The target is primate DNA topoisomerase 2-binding protein 1 (TopBP1), a scaffold protein in DNA replication and damage signalling. The site lies toward the C-terminal end of the segment modelled here, on helices and their adjoining loops. The binder is an antibody Fv with VH and VL chains.

Target sequence: GPLGSEAQSEKEEAPKPLHKVVVCVSKKLSKKQSELNGIAASLGADYRWSFDETVTHFIYQGRPNDTNREYKSVKERGVHIVSEHWLLDCAQECKHLPESLYPHTYNPK

Starting design: VH: QVQLVQSGAEVKKPGSSVKVSCKASGGTFTISGVSWVRQAPGQGLEWMGGISLYYGTINYAQKFQGRVTITADESTSTAYMELSSLRSEDTAVYYCARLIIFIGLATFWGQGTLVTVSS VL: DIQMTQSPSSLSASVGDRVTITCRASQSIKKRLNWYQQKPGKAPKLLIYAAKYLESGVPSRFSGSGSGTDFTLTISSLQPEDFATYYCQQGYSSPRTFGQGTKVEIK

The predicted pose of the binder on its target:
């Protein structure tokens, strides 16, 4: 109705593509953590330097049966484990792209 | 709002070359991944190749290898496709499209450029 | 190269009809199948990506399904603006390849 416009008073922004996302970049990718966290923040995500219970997306590259200790503990938590390319392509498109297209084991041909 | 704006229609003679430009405009969008797709009159879509400046890759369909050159200029947000040794069967509308290379997706398309090859 | 085969090549339908178009890949492309709509004289427009995800602004009467080699685009209730040619395209490997197209015509 006509009163609905009150919610758009001074400042109204559409939600950023990755709002409510909390990323953590694997220590295996330590040289890229600062850059990837910055990209995540630019898209409205929060980030963590170390994995904890608030993380929704863990950025990793490796094999499905990887022996990496950090990866194993994260895999048990059931959060999204995605390639860094998910974050890069979300930034390119300014869009929340499906995580299932970016498994941490995928290399596009 | 992002747009891909292509150069205008061209009429070319057999044996010559054509270079079509594709400029990203609308402010928030850079030319980091572009594919080129053509469509001959009454025919379907045919992928020619693509470039990703972010990943530093260029790929061409085998059919066009040796005749097509795809380049991009990040400073002007413009991609280019040059097709050499033109033949009458190269008459087509040439589209650029924004490419997400890792998932092979063309998200936005230019308006198309008609290239007519005739004697 | 991965060949994409659409079926049917053309169909005639009335407004309100349920329309189904299929697309078959010559090898598994997992879920990396995109659908585009093209009207005469216009550039293609993305409808569905990754088999089932609707692009922003695309009406909900469009839906996609499938995985591996067999994929389907469905229009639940055909509208006048839906008469167009539809293309599937695999995004799994280079070179990207398109189906031959399915022309949907008014009956």

Numbering is sequential along each chain. Binder residues are labelled VH or VL, and unlabelled residues belong to the target. All structures, and all judgments of whether binding rises, falls or holds, are computed rather than measured.

In the starting model, VH CDR-H3 lies against target His85, Asp89, Gln92 and Glu93 and reaches Leu101, Tyr102 and Pro108. VL meets Lys95, Pro98, Leu101 and Tyr106. Each variant is built on and compared with the incumbent, the best design so far.

## Variant 1: VH Ile103Leu + VL Tyr53Phe

VH Ile103Leu + VL Tyr53Phe yields a binder predicted to be equivalent to the starting design, which remains the incumbent. In CDR-H3, leucine packs against Leu101 and Tyr102 as isoleucine does. In CDR-L2, phenylalanine keeps the contact with Pro98 and adds Leu101, while VH Thr107 comes to rest on Glu93. Both substitutions preserve nonpolar surface, which plausibly explains why the pair is tolerated.

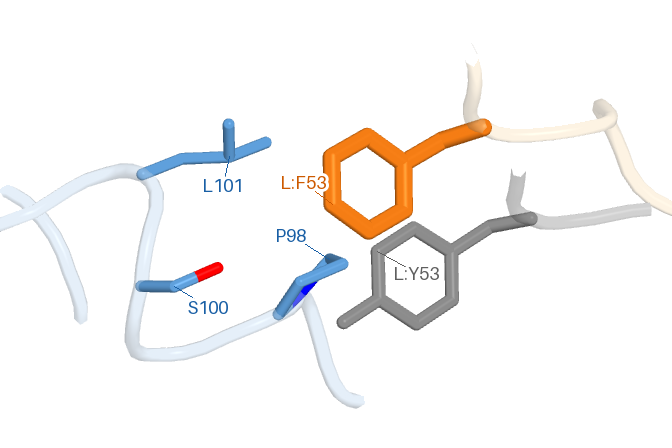
VL Tyr53Phe beside target Pro98, Ser100 and Leu101, with the old side chain gray, the new one orange and target residues blue. Dashes in these pictures mark polar contacts in a single prediction; the text goes by what most predictions agree on, which may be fewer bonds.

## Variant 2: VH Phe108Tyr

Introduced into the incumbent, VH Phe108Tyr produces no net change in predicted binding and is not kept. This CDR-H3 phenylalanine has no stable contact with the target, and tyrosine only grazes Glu93. The added hydroxyl appears too peripheral to matter.

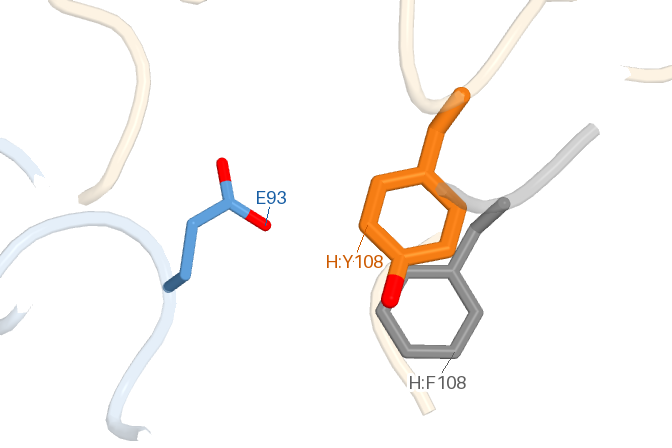
VH Phe108Tyr with target Glu93.

## Variant 3: VH Arg98Tyr

Modelling VH Arg98Tyr suggests far poorer binding, and the incumbent stands. The arginine, at the base of CDR-H3, forms a salt bridge with Glu93 and a hydrogen bond to the Gln92 backbone. The tyrosine variant cannot be placed reliably on the target, so its contacts are unknown. A neutral ring cannot reproduce the charge pairing, a likely reason for the loss.

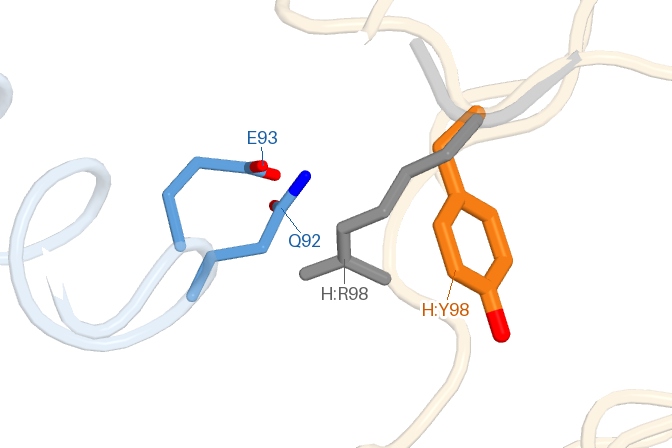
VH Arg98Tyr, laid onto the earlier design's pose, with target Gln92 and Glu93.

## Variant 4: VH Leu105Val

With VH Leu105Val in place, predicted binding is stronger, and this variant becomes the incumbent. Neither side chain at this CDR-H3 position holds a contact with the target. Elsewhere, VH Ile31 gains packing on Leu88, VH Phe102 reaches Ser83, and VH Ser32 trades its hydrogen bond to Gln92 for packing. The smaller, β-branched valine may alter how the loop sits, but any such effect is indirect.

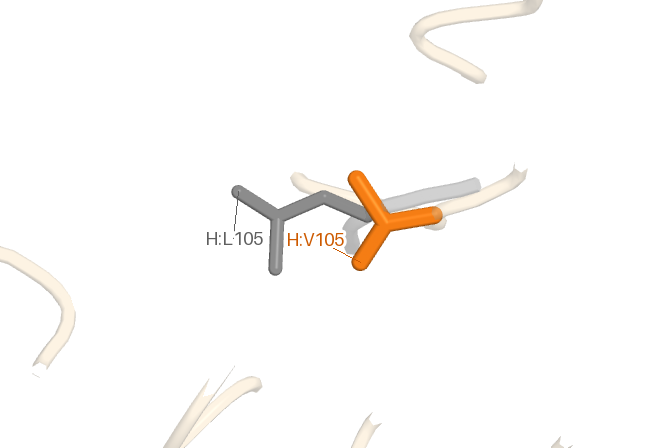
VH Leu105Val, with no target residue close enough to be drawn.

## Variant 5: VH Ile58Thr + Gly104Arg

After VH Ile58Thr + Gly104Arg, the binder is expected to gain affinity, and both substitutions are carried forward. VH position 58, in CDR-H2, stays out of contact. In CDR-H3, where glycine made no lasting contact, arginine hydrogen-bonds to the backbone of Pro108 and Lys109.

VH Ile101 also gains a backbone hydrogen bond to Asp89 and packing on Gln92, and the VH Leu99 backbone bonds to Gln92. Packing is lost between VH Ile31 and Leu88, VH Ser32 and Gln92, and VH Tyr55 and His85. Arginine's long reach and hydrogen-bond donors suit an exposed backbone, but the gain cannot be assigned to either substitution alone.

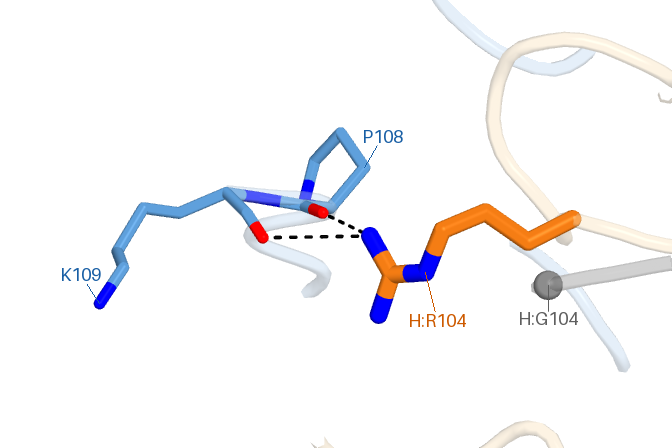
VH Gly104Arg with target Pro108 and Lys109.

## Variant 6: VH Arg98Gln

VH Arg98Gln yields a much looser binder in the prediction and is discarded. In the incumbent, arginine packs on Gln92 and pairs with Glu93, whereas the shorter, neutral glutamine only brushes both. With an aromatic and a polar replacement both faring badly, the position appears to need arginine's combination of length and positive charge.

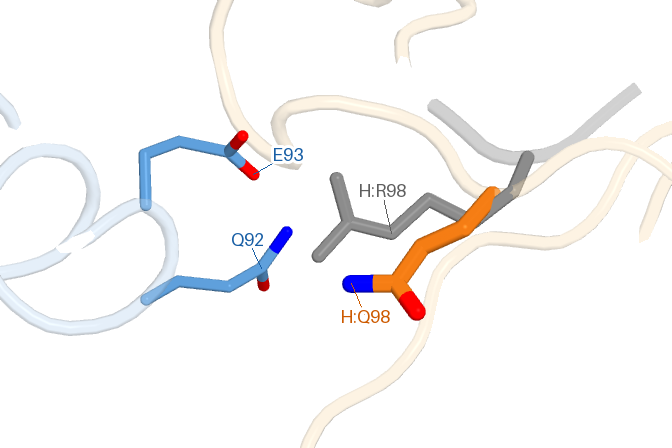
VH Arg98Gln with target Gln92 and Glu93.

## Variant 7: VH Ile100Tyr

In the incumbent background, VH Ile100Tyr produces a large loss in computed binding and is not retained. This CDR-H3 isoleucine packs against Asp89 and Glu93, one helical turn apart. Tyrosine keeps Glu93 and adds a hydrogen bond to Lys95, but gives up Asp89, and VH Arg98 loses its packing on Gln92. The new bond evidently does not compensate for what may be a poorer fit against the helix.

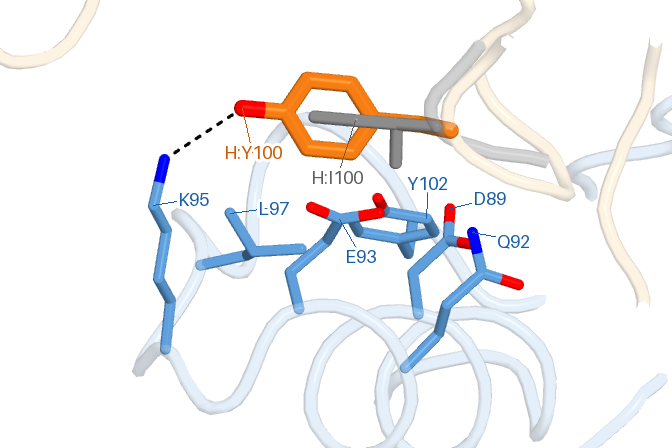
VH Ile100Tyr among target Asp89, Gln92, Glu93, Lys95, Leu97 and Tyr102.

## Variant 8: VH Ile103Leu

Modelling VH Ile103Leu alone suggests unchanged binding, so the incumbent keeps isoleucine. Leucine preserves the packing on Leu101 and Tyr102, and its backbone forms a hydrogen bond to Asp89. VL Tyr53 picks up contact with Leu101 as VL Tyr49 loses it. This hydrophobic patch seems to accept either isomer.

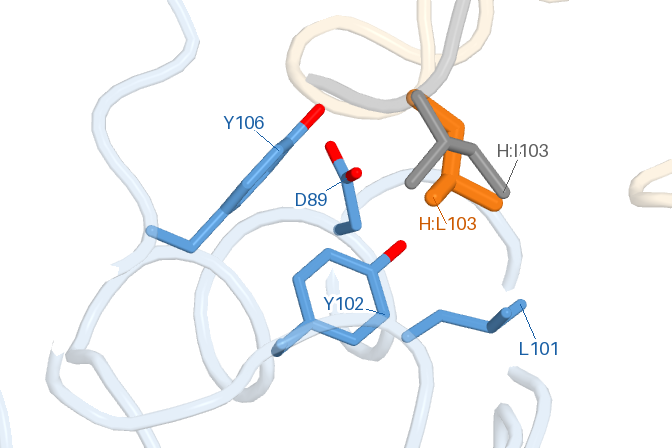
VH Ile103Leu with target Asp89, Leu101, Tyr102 and Tyr106.

## Variant 9: VH Ile100Phe

With VH Ile100Phe in place, predicted binding is far weaker, and the incumbent is unchanged. Isoleucine rests on Asp89 and Glu93, but the phenylalanine variant has no dependable binding pose to compare with it. Since phenylalanine lacks tyrosine's hydroxyl and also fares badly, the shape and bulk of the ring are the more likely problem.

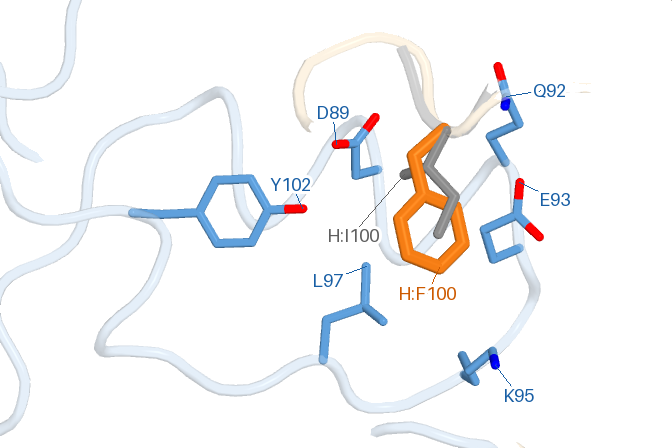
VH Ile100Phe among target Asp89, Gln92, Glu93, Lys95, Leu97 and Tyr102.

## Variant 10: VH Thr30Asn

After VH Thr30Asn, the binder shows a predicted gain in affinity and becomes the new incumbent. The CDR-H1 threonine has no persistent target contact, and asparagine makes only a glancing one with Gln92. Elsewhere, VH Ile103 extends its packing to Tyr106. An amide is compatible with the polar Gln92, but so faint a contact does not readily explain the improvement.

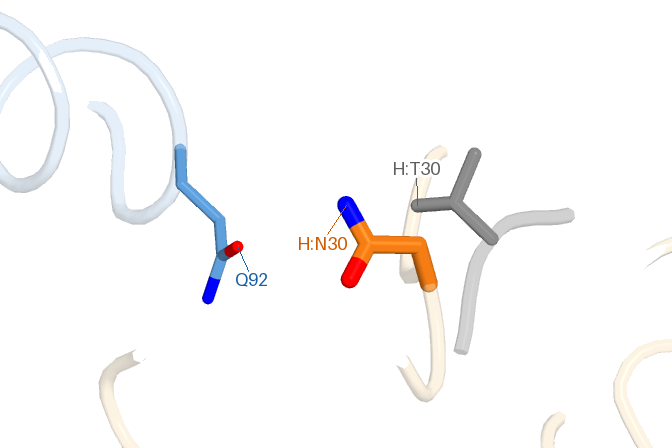
VH Thr30Asn with target Gln92.

## Variant 11: VH Ile103Leu + VL Lys31Tyr

VH Ile103Leu + VL Lys31Tyr yields a binder computed to match the incumbent, and neither substitution is adopted. The leucine again packs on Leu101 and Tyr102 and bonds to Asp89 through its backbone, but loses Tyr106, which VH Phe102 now contacts.

In CDR-L1, tyrosine replaces an unengaged lysine, packing on Leu101 and hydrogen-bonding to its backbone. VL Arg32 loses its own bond to that backbone, and VH Tyr55 leaves Lys109. The contacts appear to be exchanged with little net benefit.

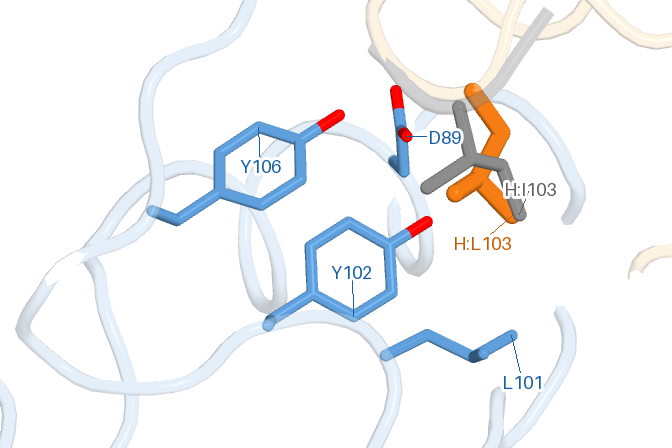
VH Ile103Leu with target Asp89, Leu101, Tyr102 and Tyr106.

## Variant 12: VL Tyr49Thr

Introduced into the incumbent, VL Tyr49Thr produces a large predicted loss in binding and is dropped. Although it is a framework residue, the tyrosine lies against Pro98 and Leu101. Threonine keeps only marginal contact with Leu101. Packing also disappears between VH Tyr55 and Lys109, VH Arg98 and Gln92, and VH Ile103 and Tyr106. Aromatic rings pair well with proline, and this one may help seat the whole Fv.

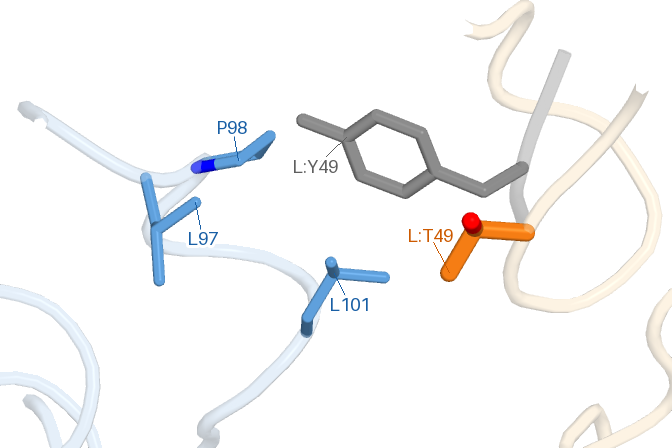
VL Tyr49Thr with target Leu97, Pro98 and Leu101.

## Variant 13: VL Lys52Ser

The model of VL Lys52Ser suggests unchanged binding, and the lysine stays. Neither residue at this CDR-L2 position engages the target, so the charge appears dispensable. VH Arg98 loses its packing on Gln92 here too, which suggests that this contact alone does not account for the large losses in other variants.

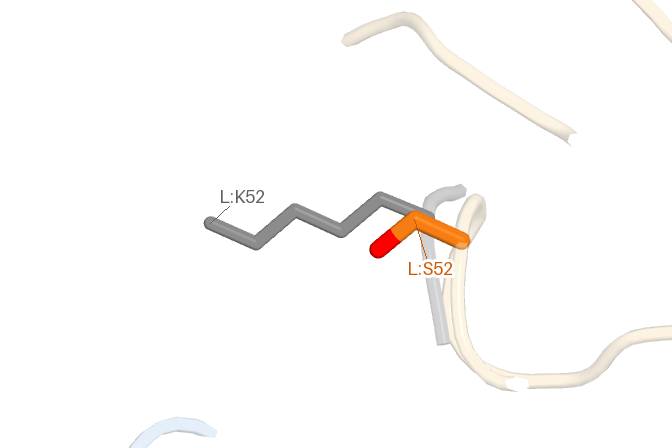
VL Lys52Ser, with no target residue near enough to be shown.

## Variant 14: VH Phe102Met

With VH Phe102Met in place, binding is predicted to be much weaker, and the incumbent holds. The CDR-H3 phenylalanine packs against His85, Leu88, Asp89 and Pro108, while its backbone hydrogen-bonds to Asp89 and Tyr106. Methionine adds packing on Tyr102 and Tyr106 but loses Leu88 and the bond to Asp89.

Its neighbour VH Ile101 loses its hold on Asp89 and Gln92, and VH Arg98 its packing on Gln92, although VH Tyr55 regains His85. A flexible side chain can touch much of this surface, yet the rigid ring probably fills it better and steadies the loop backbone.

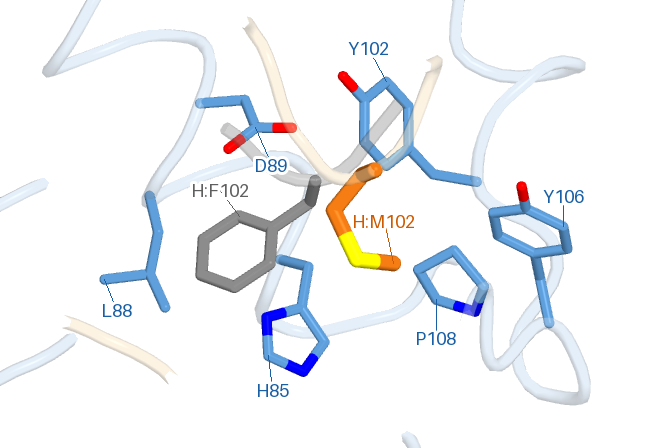
VH Phe102Met among target His85, Leu88, Asp89, Tyr102, Tyr106 and Pro108.

## Variant 15: VH Leu99Ala

After VH Leu99Ala, the binder is expected to lose much of its affinity, and the leucine is retained. This CDR-H3 leucine only skims Gln92, whereas alanine bonds to it through the backbone. VH Ser32 also bonds to Gln92, VH Phe102 gains Tyr102, and VH Tyr55 shifts from Lys109 to His85. However, VH Ile101 loses its backbone bond to Asp89, and VH Arg98 its packing on Gln92. The direct contacts do not explain the loss, and the leucine may instead support the loop from within the Fv.

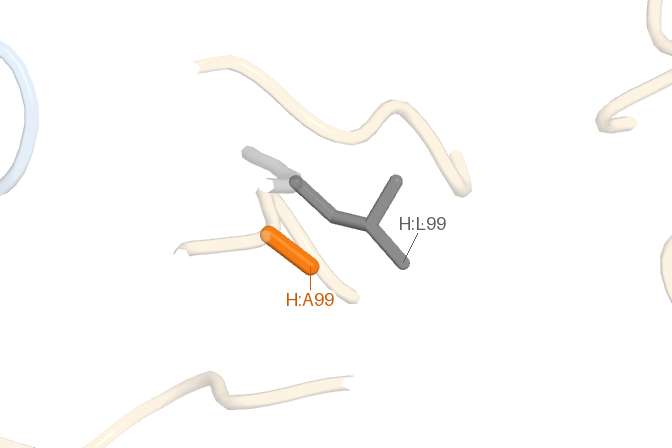
VH Leu99Ala, with no target residue close enough to be drawn.

## Variant 16: VH Ser32Pro

VH Ser32Pro yields a far looser binder by prediction and is set aside. The CDR-H1 serine is at the edge of contact with Gln92, and proline packs against it. VH Arg98 gains a hydrogen bond to the Gln92 backbone, while VH Ile103 loses Tyr106. These changes do not account for so large a loss. Proline restricts the backbone and removes both an amide hydrogen and the serine hydroxyl, which may strain CDR-H1.

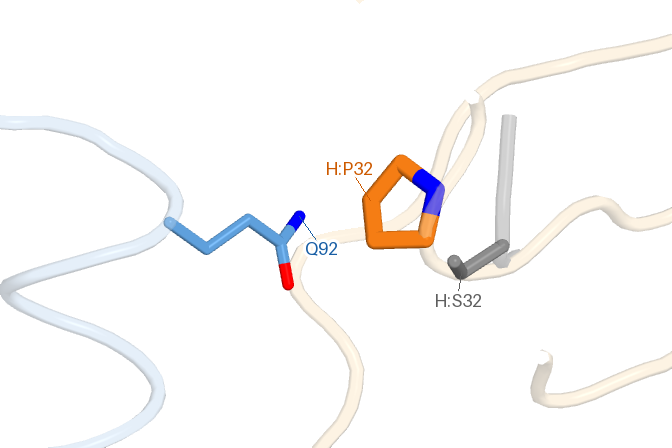
VH Ser32Pro with target Gln92.

## Variant 17: VL Ala50Asp

Placed in the incumbent, VL Ala50Asp produces a large loss in modelled binding and is not carried forward. Both side chains at this CDR-L2 position pack on Leu101, but aspartate presses a carboxylate against a nonpolar surface, probably at the cost of shedding water without gaining a partner. Packing of VH Tyr55 on Lys109, VH Arg98 on Gln92 and VH Ile103 on Tyr106 is also lost.

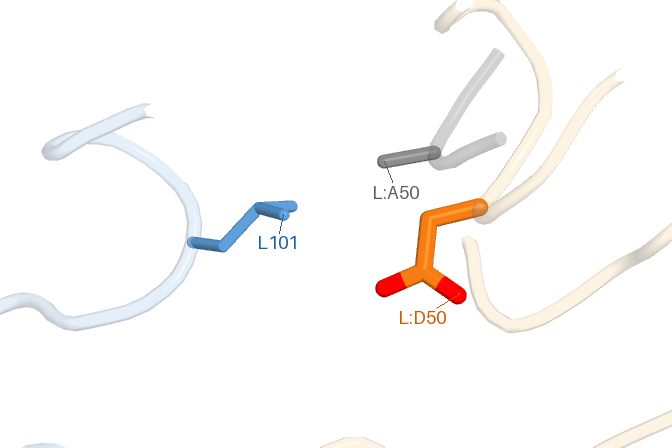
VL Ala50Asp with target Leu101.

## Variant 18: VH Ile100Leu

Modelling VH Ile100Leu suggests poorer binding, though less severely than with the aromatic replacements, and the incumbent remains. Leucine keeps Asp89 and Glu93 and adds Gln92. VH Tyr54 gains a hydrogen bond to Glu84, and both it and VH Tyr55 pack on His85. Within CDR-H3, however, VH Ile101 loses Asp89 and Gln92, and VH Phe102 loses Leu88. Because leucine and isoleucine are the same size, the position seems sensitive to branching as well as bulk.

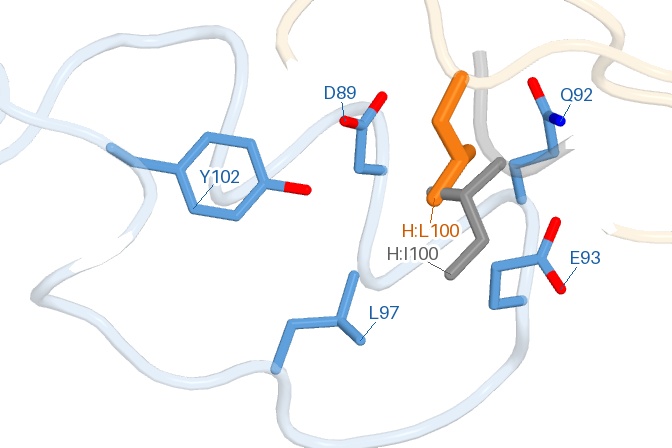
VH Ile100Leu among target Asp89, Gln92, Glu93, Leu97 and Tyr102.

## Final design and preferences of the site

The best design is variant 10, which carries VH Thr30Asn + Ile58Thr + Gly104Arg + Leu105Val and an unchanged VL. It is predicted to bind far better than the starting design, and its interface is modelled with confidence.

Final design: VH: QVQLVQSGAEVKKPGSSVKVSCKASGGTFNISGVSWVRQAPGQGLEWMGGISLYYGTTNYAQKFQGRVTITADESTSTAYMELSSLRSEDTAVYYCARLIIFIRVATFWGQGTLVTVSS VL: DIQMTQSPSSLSASVGDRVTITCRASQSIKKRLNWYQQKPGKAPKLLIYAAKYLESGVPSRFSGSGSGTDFTLTISSLQPEDFATYYCQQGYSSPRTFGQGTKVEIK

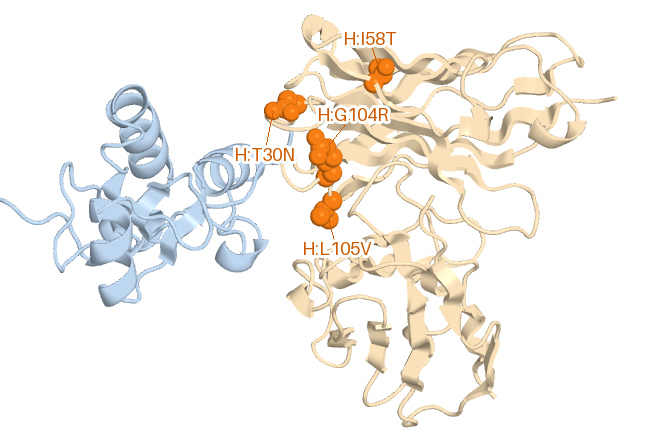
The final complex, with the target pale blue, the binder pale orange and side chains that differ from the start as orange spheres.

The predictions favor a CDR-H3 fitted closely to the helix bearing Asp89, Gln92 and Glu93. They call for a long, positive arginine at VH 98 to pair with Glu93, a β-branched isoleucine at VH 100, and a phenylalanine ring at VH 102 against His85, Leu88, Asp89 and Pro108. The backbone of VH 101 and 102 bonds to Asp89, while VH 103 accepts isoleucine or leucine against Leu101 and Tyr102. Arginine at VH 104 reaches the Pro108 backbone, although its benefit is not separated from that of VH Thr58.

On VL, the predictions favor a nonpolar cover for Pro98 and Leu101, with aromatic rings at positions 49 and 53 and a small, uncharged residue at 50. VL Arg32, bonded to the Leu101 backbone, and VL Glu55, paired with Lys95, flank this patch but are not themselves varied.

The predicted gains come from positions that begin without stable target contact, and no substitution at an established contact improves the design. The changes to avoid are removing the charge at VH 98, placing a ring or leucine at VH 100, losing the ring at VH 102 or VL 49, trimming VH Leu99 to alanine, introducing proline at VH 32, and setting an acidic side chain against target Leu101.